# Substitutions in a minibinder against Invasion associated locus B

The target is Invasion associated locus B, from Hyphomicrobiales.

Target sequence: MKTLLASAAAAFLVLQPWAANAQTGTVKSQHGAWAVVCDQPAGAAGEQCALLQNVVAEDRPEVGLSVLALKTADGKAQILRVLAPLGILLPNGLGLYVDGKDIGRAQFVRCFEDGCYAEVILDETLRQTLSSGKAATFIVFQTPEEGIGIPVELNGFAEGFAALP

Starting binder sequence: MKYRTGPPPEGMTAEEAAADYLRTIEEDYGRDDPRYRRYRDRFERAAGRPDSEIELLAFASLHYLRKKAARQ

In silico complex, binder last:
């Protein structure tokens, strides 16, 4: 009885590391307020990475954002993905200002238990705007009349995005 | 309203961040609470899947930032 359990555990550990793809998501580098986060699934040609910033309101922790800038696995597109809090007004979308200029709105795609996602194509114009800007403000709406501006720092965006493979 | 940002520590893994978040949920609500099981199951479903690992790290490191903000 004991030899079977010990043998199974030892063989399990030795055989499992290769099949388990032990590489998990890891913070690889920091660039100002941004971090490059990466993983590499087994059999993949290379790492898949994204540039991340989290922002929270100190006195209302349910208010905050996760902002991801990433390249799609097929290499065909760059995406800006923003996780916004639950309980927001979806039809108004997610607004964005950079250095006081209205950049536009993204529509929310789907909500999960951890928040609502908005995505846009990170085209060259938007990428340059975020790379050369000093400060961004995302706007979420709790009511049609009340938008909450959530500041996102842009220091490190250009460096961090350039560091993505 | 006062906001906090900052990158998670270099070298932090999705597994470390998720484990830290689960410990906080356990401390606040107990291991028998449905919230603990829900987040544990979410993290387990995400583990080892490429697209899910980056998303998991983003979500769990938001919790890390919330803990830093709450220390004031």
């Amino acid at each position: 009885m004991k030899t079977l359990l010990a043998s199974a555990a030892a063989a399990f550990l030795v055989l499992q590391p290769w099949a388990a793809n032990a590489q998990t998501g890891t913070v690889k580098s920091q660039h100002g307020a941004w971090a490059v986060v990466c993983d590499q699934p087994a059999g993949a040609a290379g790492e898949q990475c994204a540039l991340l910033q989290n922002v929270v309101a100190e006195d209302r922790p349910e208010v905050g954002l996760s902002v991801l800038a990433l390249k799609t696995a097929d290499g065909k597109a760059q995406i800006l993905r923003v996780l916004a809090p639950l309980g927001i007004l979806l039809p108004n979308g997610l607004g964005l200002y950079v250095d006081g200029k209205d950049i536009g709105r993204a529509q929310f795609v789907r909500c999960f238990e951890d928040g609502c996602y908005a995505e846009v194509i990170l085209d060259e114009t938007l990428r340059q705007t975020l790379s050369s800007g000093k400060a961004a403000t995302f706007i979420v709406f709790q009511t049609p009349e009340e938008g909450i501006g959530i500041p996102v720092e842009l220091n490190g965006f250009a460096e961090g995005f350039a560091a993505l493979p | 309203m006062k906001y906090r940002t900052g990158p998670p520590p270099e070298g932090m893994t999705a597994e470390e961040a998720a484990a830290d978040y689960l410990r906080t949920i356990e401390e606040d609500y107990g291991r028998d609470d449905p919230r603990y099981r829900r987040y544990r199951d979410r993290f387990e479903r995400a583990a080892g899947r490429p697209d899910s690992e980056i998303e998991l790290l983003a979500f769990a490191s938001l919790h890390y930032l919330r803990k830093k903000a709450a220390r004031q």

All structures and effects on binding here are computed, not measured, and rest on how a structure prediction model judges the interface.

## Step 1: T5V

Introducing T5V into the binder sharply decreases its predicted affinity. T5, in the binder's strand, hydrogen-bonds to target Q53 and the backbone of N54, and lies against V55 and E153. Valine has a similar shape but no hydroxyl, and the variant cannot be placed reliably on the target. This parent sequence may depend on those polar contacts.

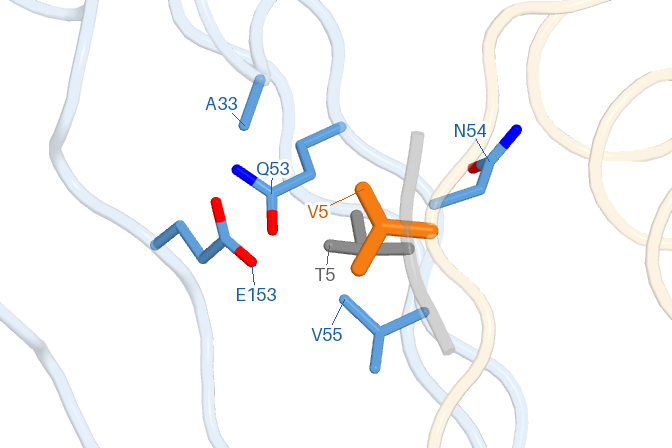
T5V near target Q53, N54, V55 and E153, with the old side chain gray, the new one orange and the target's residues blue. The close-ups each come from a single predicted structure, whose polar contacts are dashed; the text goes by what most predictions agree on, which may be fewer bonds.

## Step 2: E10R/L57R/S61A/L65H

In the calculations, E10R/L57R/S61A/L65H appears to compromise binding severely. In the binder's third helix, L57 rests on target V27 and V37, S61 hydrogen-bonds to N54, and L65 covers V55 and V56. Binder E10, in a loop, lies by target K28. Putting polar groups on nonpolar patches, removing a hydroxyl or bringing arginine toward lysine could each explain why no dependable complex emerges.

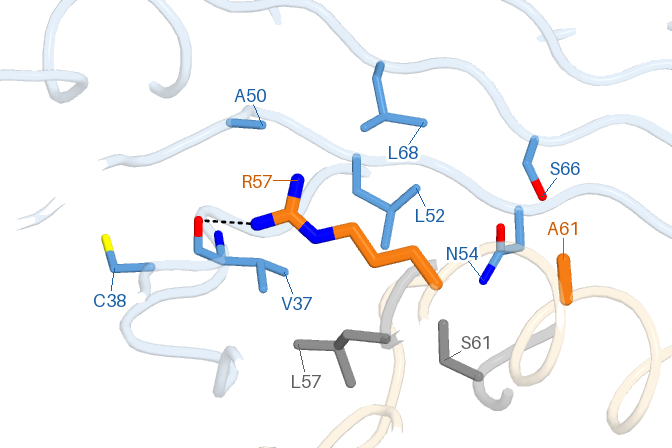
L57R and S61A, with target V37, L52, N54 and L68.

## Step 3: A58P

Should the binder carry A58P, its affinity is expected to fall steeply. A58, in the third helix, nestles against target L52 and L68, and its backbone hydrogen-bonds to N54. Proline lacks an amide hydrogen and tends to kink helices, so it probably distorts this segment. The model finds no convincing way to dock the variant.

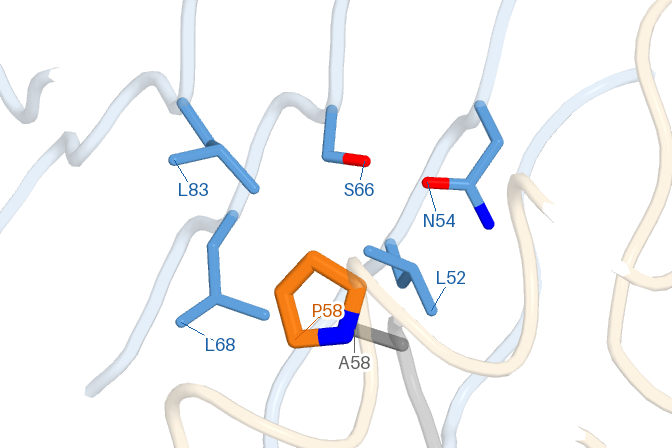
A58P, with target L52, N54 and L68.

## Step 4: Y3D

Y3D is likely a major setback for predicted binding. Y3, in the binder's strand, spreads across target V55, A57, I150 and P151 and hydrogen-bonds to the backbone of G149. Aspartate is short and charged, presumably a poor cover for this nonpolar patch, and the variant's placement becomes uncertain.

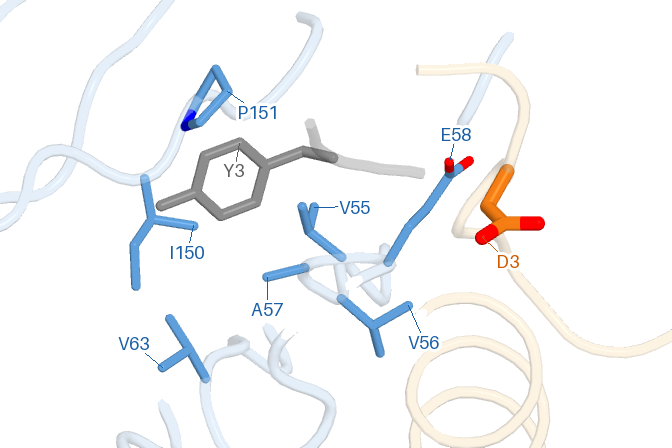
Y3D laid onto the earlier design's pose, with target V55, A57, I150 and P151.

## Step 5: G6M/P9R/E53D/Q72K

The binder is altered by G6M/P9R/E53D/Q72K, and its modelled grip is thereby greatly loosened. Binder E53, in the third helix, meets target T24 and D39 and hydrogen-bonds to the backbone of G25, which a shorter aspartate might not reach. The other substituted positions only graze the target, although replacing glycine and proline could reshape the binder's loop. No reliable complex results, and the causes cannot be separated.

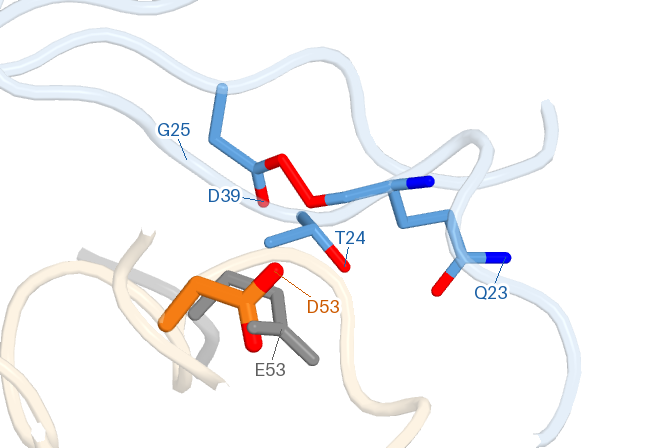
E53D, with target T24, G25 and D39.

## Step 6: E15R

From what the model says, E15R likely enhances binding greatly, and the variant becomes the parent sequence. Position 15, in the binder's first helix, has no lasting target contact as either residue. Elsewhere, binder I54 gains contact with target V37, while binder L57 leaves target G25. These small changes do not explain the gain; the charge reversal may act through the binder's fold or longer-range electrostatics.

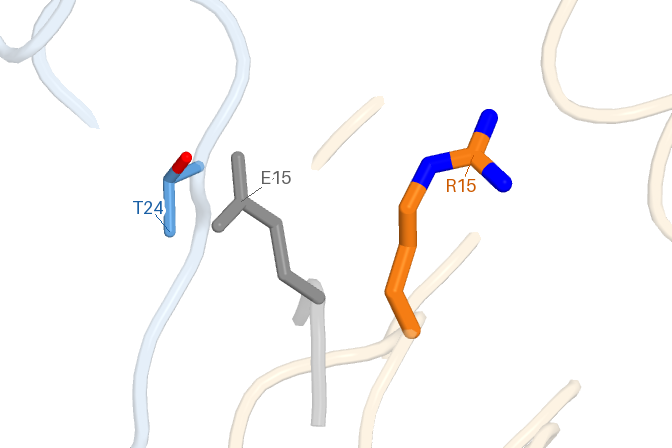
E15R, with target T24.

## Step 7: K2R/T5L/P7F/L65W

Introducing K2R/T5L/P7F/L65W greatly lowers predicted affinity and leaves the binding arrangement unresolved. Binder K2 pairs with target E58 through the backbone, which arginine could also do. However, T5L removes the hydroxyl near target Q53 and N54, P7F puts an aromatic ring by Q30, A33 and A35, and L65W adds bulk over N54 and V56. Crowding is plausible, but no single substitution can be blamed.

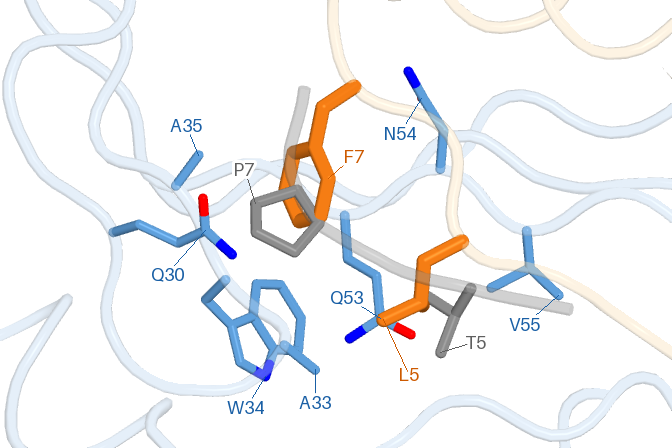
T5L and P7F, with target Q30, A33, A35, Q53 and N54.

## Step 8: D51T

In the prediction, D51T appears to boost binding, and it joins E15R in the parent sequence. This binder loop position trades a glancing contact with target P41 for equally faint ones with Q48, L70 and R81. Binder Y3 now reaches target V56, and binder M12 gains a backbone hydrogen bond with target T26. Binder T5 gains target A33 but loses E153 and its hydrogen bonds to Q53 and N54. The benefit may come from this resettling more than from threonine's own contacts.

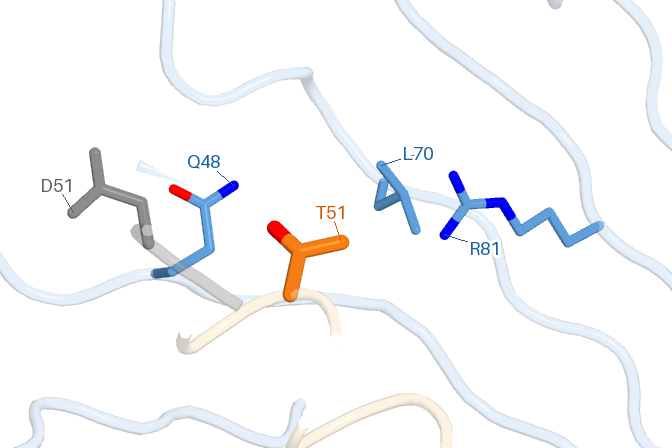
D51T with the old binder laid onto the new pose, alongside target Q48, L70 and R81.

## Step 9: P7L

Should the binder carry P7L, its computed affinity will drop sharply. In this parent sequence, P7 only brushes target Q30, so lost contacts hardly explain why the variant finds no trustworthy placement. Proline may hold the loop after the binder's strand in shape, or leucine may be too large there.

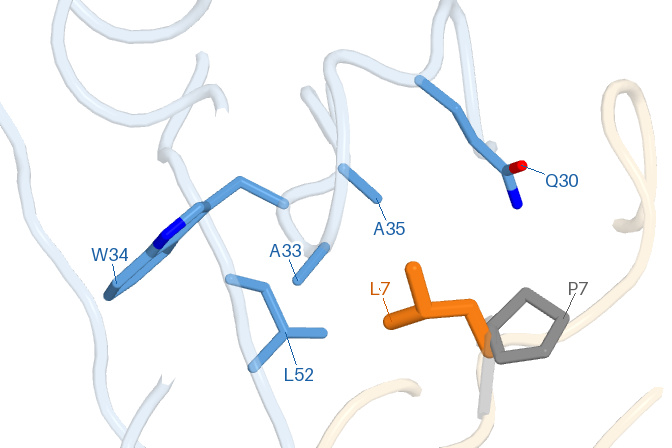
P7L, with target Q30, A33, A35 and L52.

## Step 10: T51D/I54L/F59Y/Q72S

T51D/I54L/F59Y/Q72S is likely a large step backward in predicted binding. In the binder's third helix, I54L exchanges target Q48 and C49 for V37 and C38, while F59Y keeps target D114 but loses L83 and F112. Q72S gives up a faint contact with target E58. With aspartate back at binder position 51, the contact changes that step 8 brought to binder Y3, T5 and M12 are reversed. That reversion may contribute, but it is not isolated here.

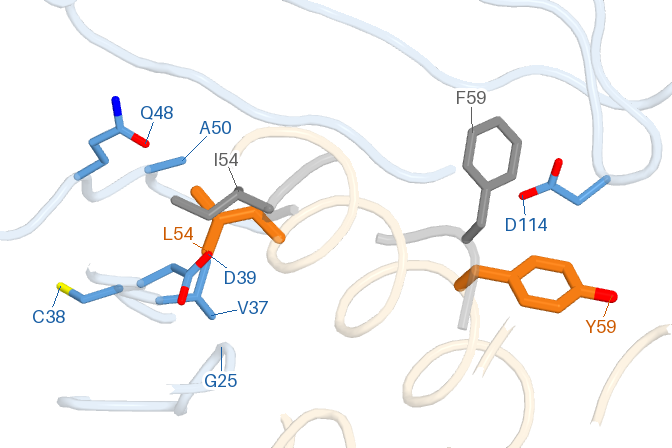
I54L and F59Y, with target V37, C38, D39, Q48 and D114.

## Step 11: G48A

The binder is altered by G48A, which considerably loosens its predicted hold. G48, in the second helix, skims target P41, whereas alanine makes no lasting contact. The binder shifts: its Y3 leaves target V56 and its P8 leaves target A35, while its T5 regains hydrogen bonds to target Q53 and N54. Glycine may permit a backbone turn that alanine resists. Restoring T5's hydrogen bonds evidently does not ensure a better design.

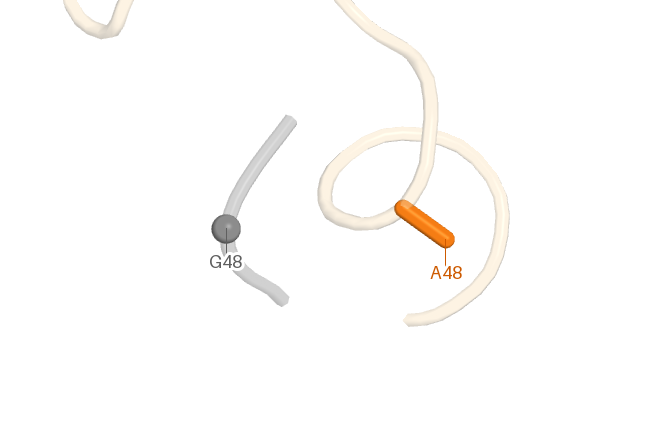
G48A with the old binder laid onto the new pose, and no target residue close enough to be drawn.

## Step 12: A70I

From what the model says, A70I likely diminishes binding substantially. A70, near the end of the binder's third helix, has only a marginal contact with target P61. The isoleucine variant cannot be positioned with confidence. Its bulk might interfere, but the contacts offer little explanation for so large an effect.

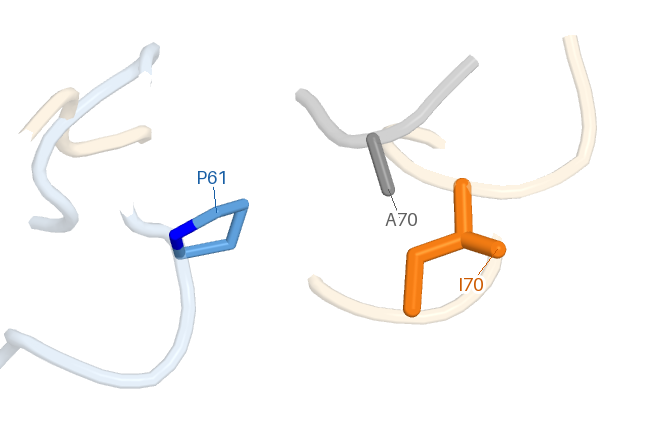
A70I laid onto the earlier design's pose, with target P61.

## Step 13: P7I/R66H/A70L/Q72N

Introducing P7I/R66H/A70L/Q72N markedly reduces predicted affinity, with no credible docking. Binder R66 rests against target P61, which a shorter histidine may miss. Binder P7, A70 and Q72 lie lightly against target Q30, P61 and E58, respectively. Similar substitutions at binder positions 7 and 70 are each damaging alone, so both are suspects here.

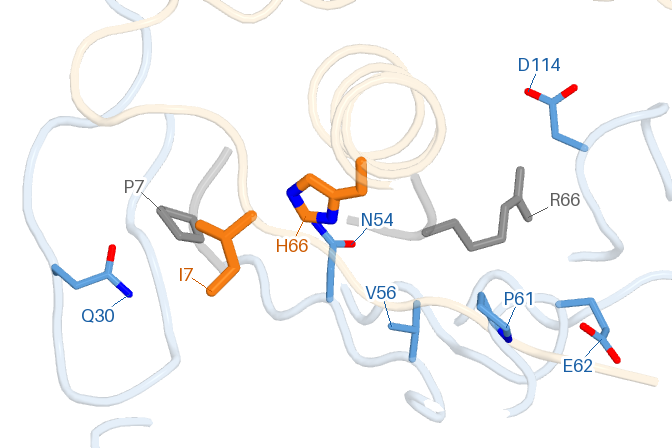
R66H and P7I laid onto the earlier design's pose, with target Q30, V56 and P61.

## Step 14: Y21K

As modelled, Y21K appears to undermine binding badly. Y21, in the binder's first helix, scarcely reaches target D114. Lysine might seem a good partner for that aspartate, yet no well-defined complex emerges. The interface contacts do not account for this; the aromatic ring may help support the binder's own fold.

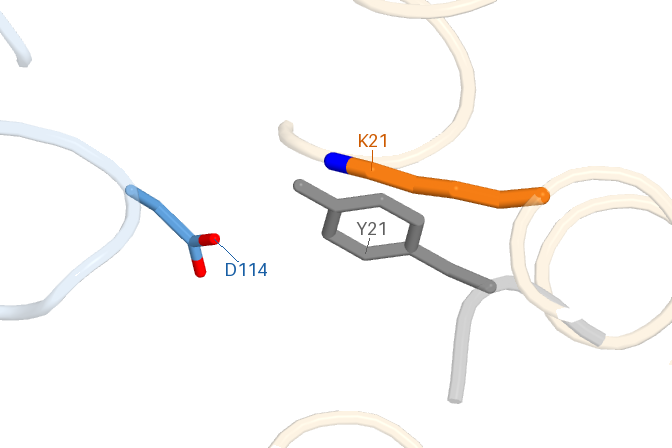
Y21K, with target D114.

## Step 15: T5V/P50A/F59L/Y64A

Should the binder carry T5V/P50A/F59L/Y64A, its affinity is predicted to rise, and all four substitutions enter the parent sequence. Binder V5 keeps target Q53 and V55 and trades A33 for E153. P50A gives up target D39, P41 and Q48, and F59L leaves only light contacts with L83, D114 and Y117. Binder position 64 has no steady contact before or after. The binder shifts, and its P8 gains target L52 and a backbone hydrogen bond to Q30, while its M12 loses the bond to target T26.

No substitution can take the credit alone. T5V is predicted to be very harmful in step 1, but here the parent's T5 has already lost its hydrogen bonds, so the hydroxyl may be dispensable. The accompanying substitutions could also compensate.

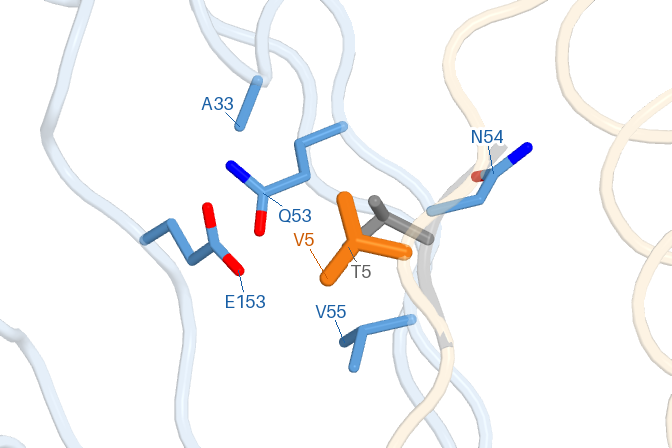
T5V, with target A33, Q53, V55 and E153.

## Step 16: L57S

L57S is likely a serious setback for computed affinity. L57, in the binder's third helix, covers target T26, V27 and V37. Small, polar serine probably leaves this largely nonpolar strand surface unfilled, and the variant has no reliable placement. The result fits the loss in step 2, which includes L57R, and shows that changing this leucine alone can suffice.

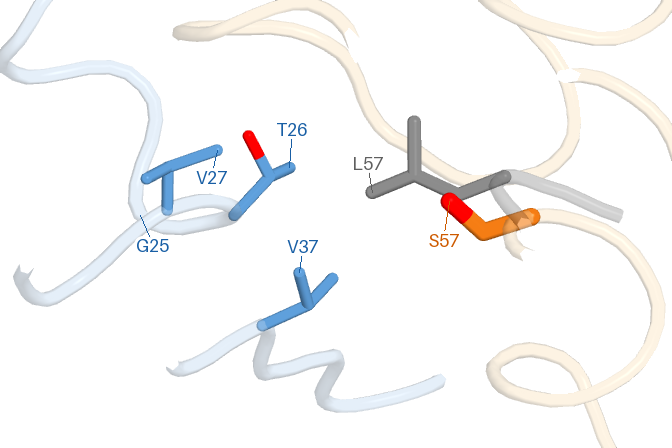
L57S, with target G25, T26, V27 and V37.

## Step 17: A70V

The binder is altered by A70V, and its predicted grip stays about as it was, so the parent sequence keeps alanine. Valine turns a faint contact with target P61 into a fuller one without evident benefit. It may fit where the larger isoleucine of step 12 does not, although the parent sequences also differ.

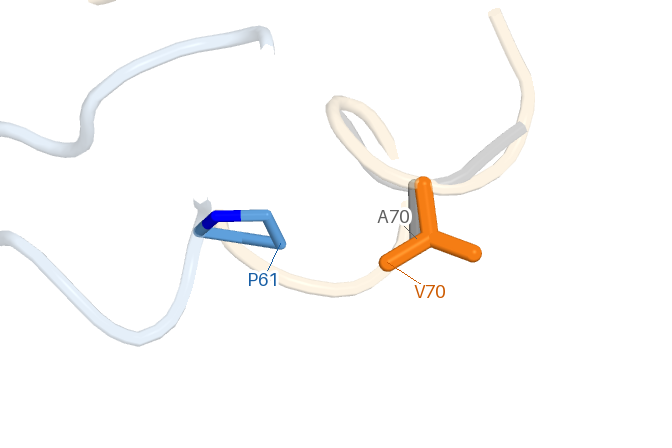
A70V, with target P61.

## Step 18: L65F

From what the model says, L65F likely weakens binding, and it is not kept. Binder L65 lies along target N54, V55 and V56, whereas phenylalanine misses V55. Binder A58 also loses its backbone hydrogen bond to target N54, despite new contacts from binder P7 and L59. A rigid ring may seat the helix less well, consistent with the losses in groups containing L65H and L65W.

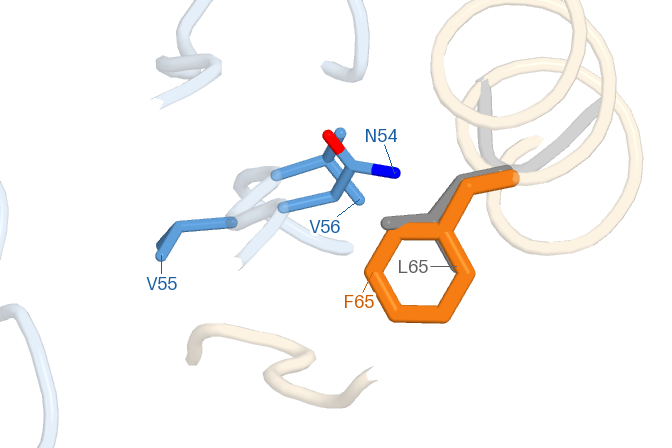
L65F, with target N54, V55 and V56.

## The resulting design

The best design is the one from step 15. It carries T5V/E15R/P50A/D51T/F59L/Y64A, has a confidently modelled interface, and is predicted to bind far better than the start.

Final binder sequence: MKYRVGPPPEGMTAREAAADYLRTIEEDYGRDDPRYRRYRDRFERAAGRATSEIELLALASLHALRKKAARQ

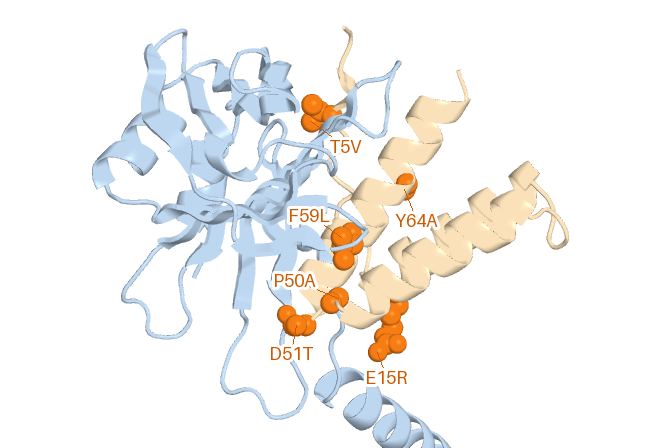
The whole final complex, with the target pale blue, the binder pale orange and the side chains that differ from the start as orange spheres.

## What this target wants from a binder

The predictions favor a binder strand and loop whose backbone hydrogen-bonds to target E58, V56, N54 and V27, with a helix lying across the target's strands. In the binder's strand, they favor tyrosine at position 3, over target V55, A57, I150 and P151. Position 5 takes threonine or valine, depending on the surrounding sequence.

In the third helix, they favor leucine at 57 for target V27 and V37, alanine at 58 against L52, and leucine at 65 along N54 to V56. Binder E53 and S61 supply hydrogen bonds to target G25 and N54, and I54 adds nonpolar contact, though none is tested alone. Binder R4, R45 and R49 form salt bridges with target E58, E113 and D114, respectively, and these are also untested.

Positions with little target contact matter too: the predictions favor binder P7, R15, Y21, G48 and T51, and alanine or valine at 70. They argue against a short charged residue at 3, a polar one at 57, proline at 58, an aromatic ring at 65 and isoleucine at 70.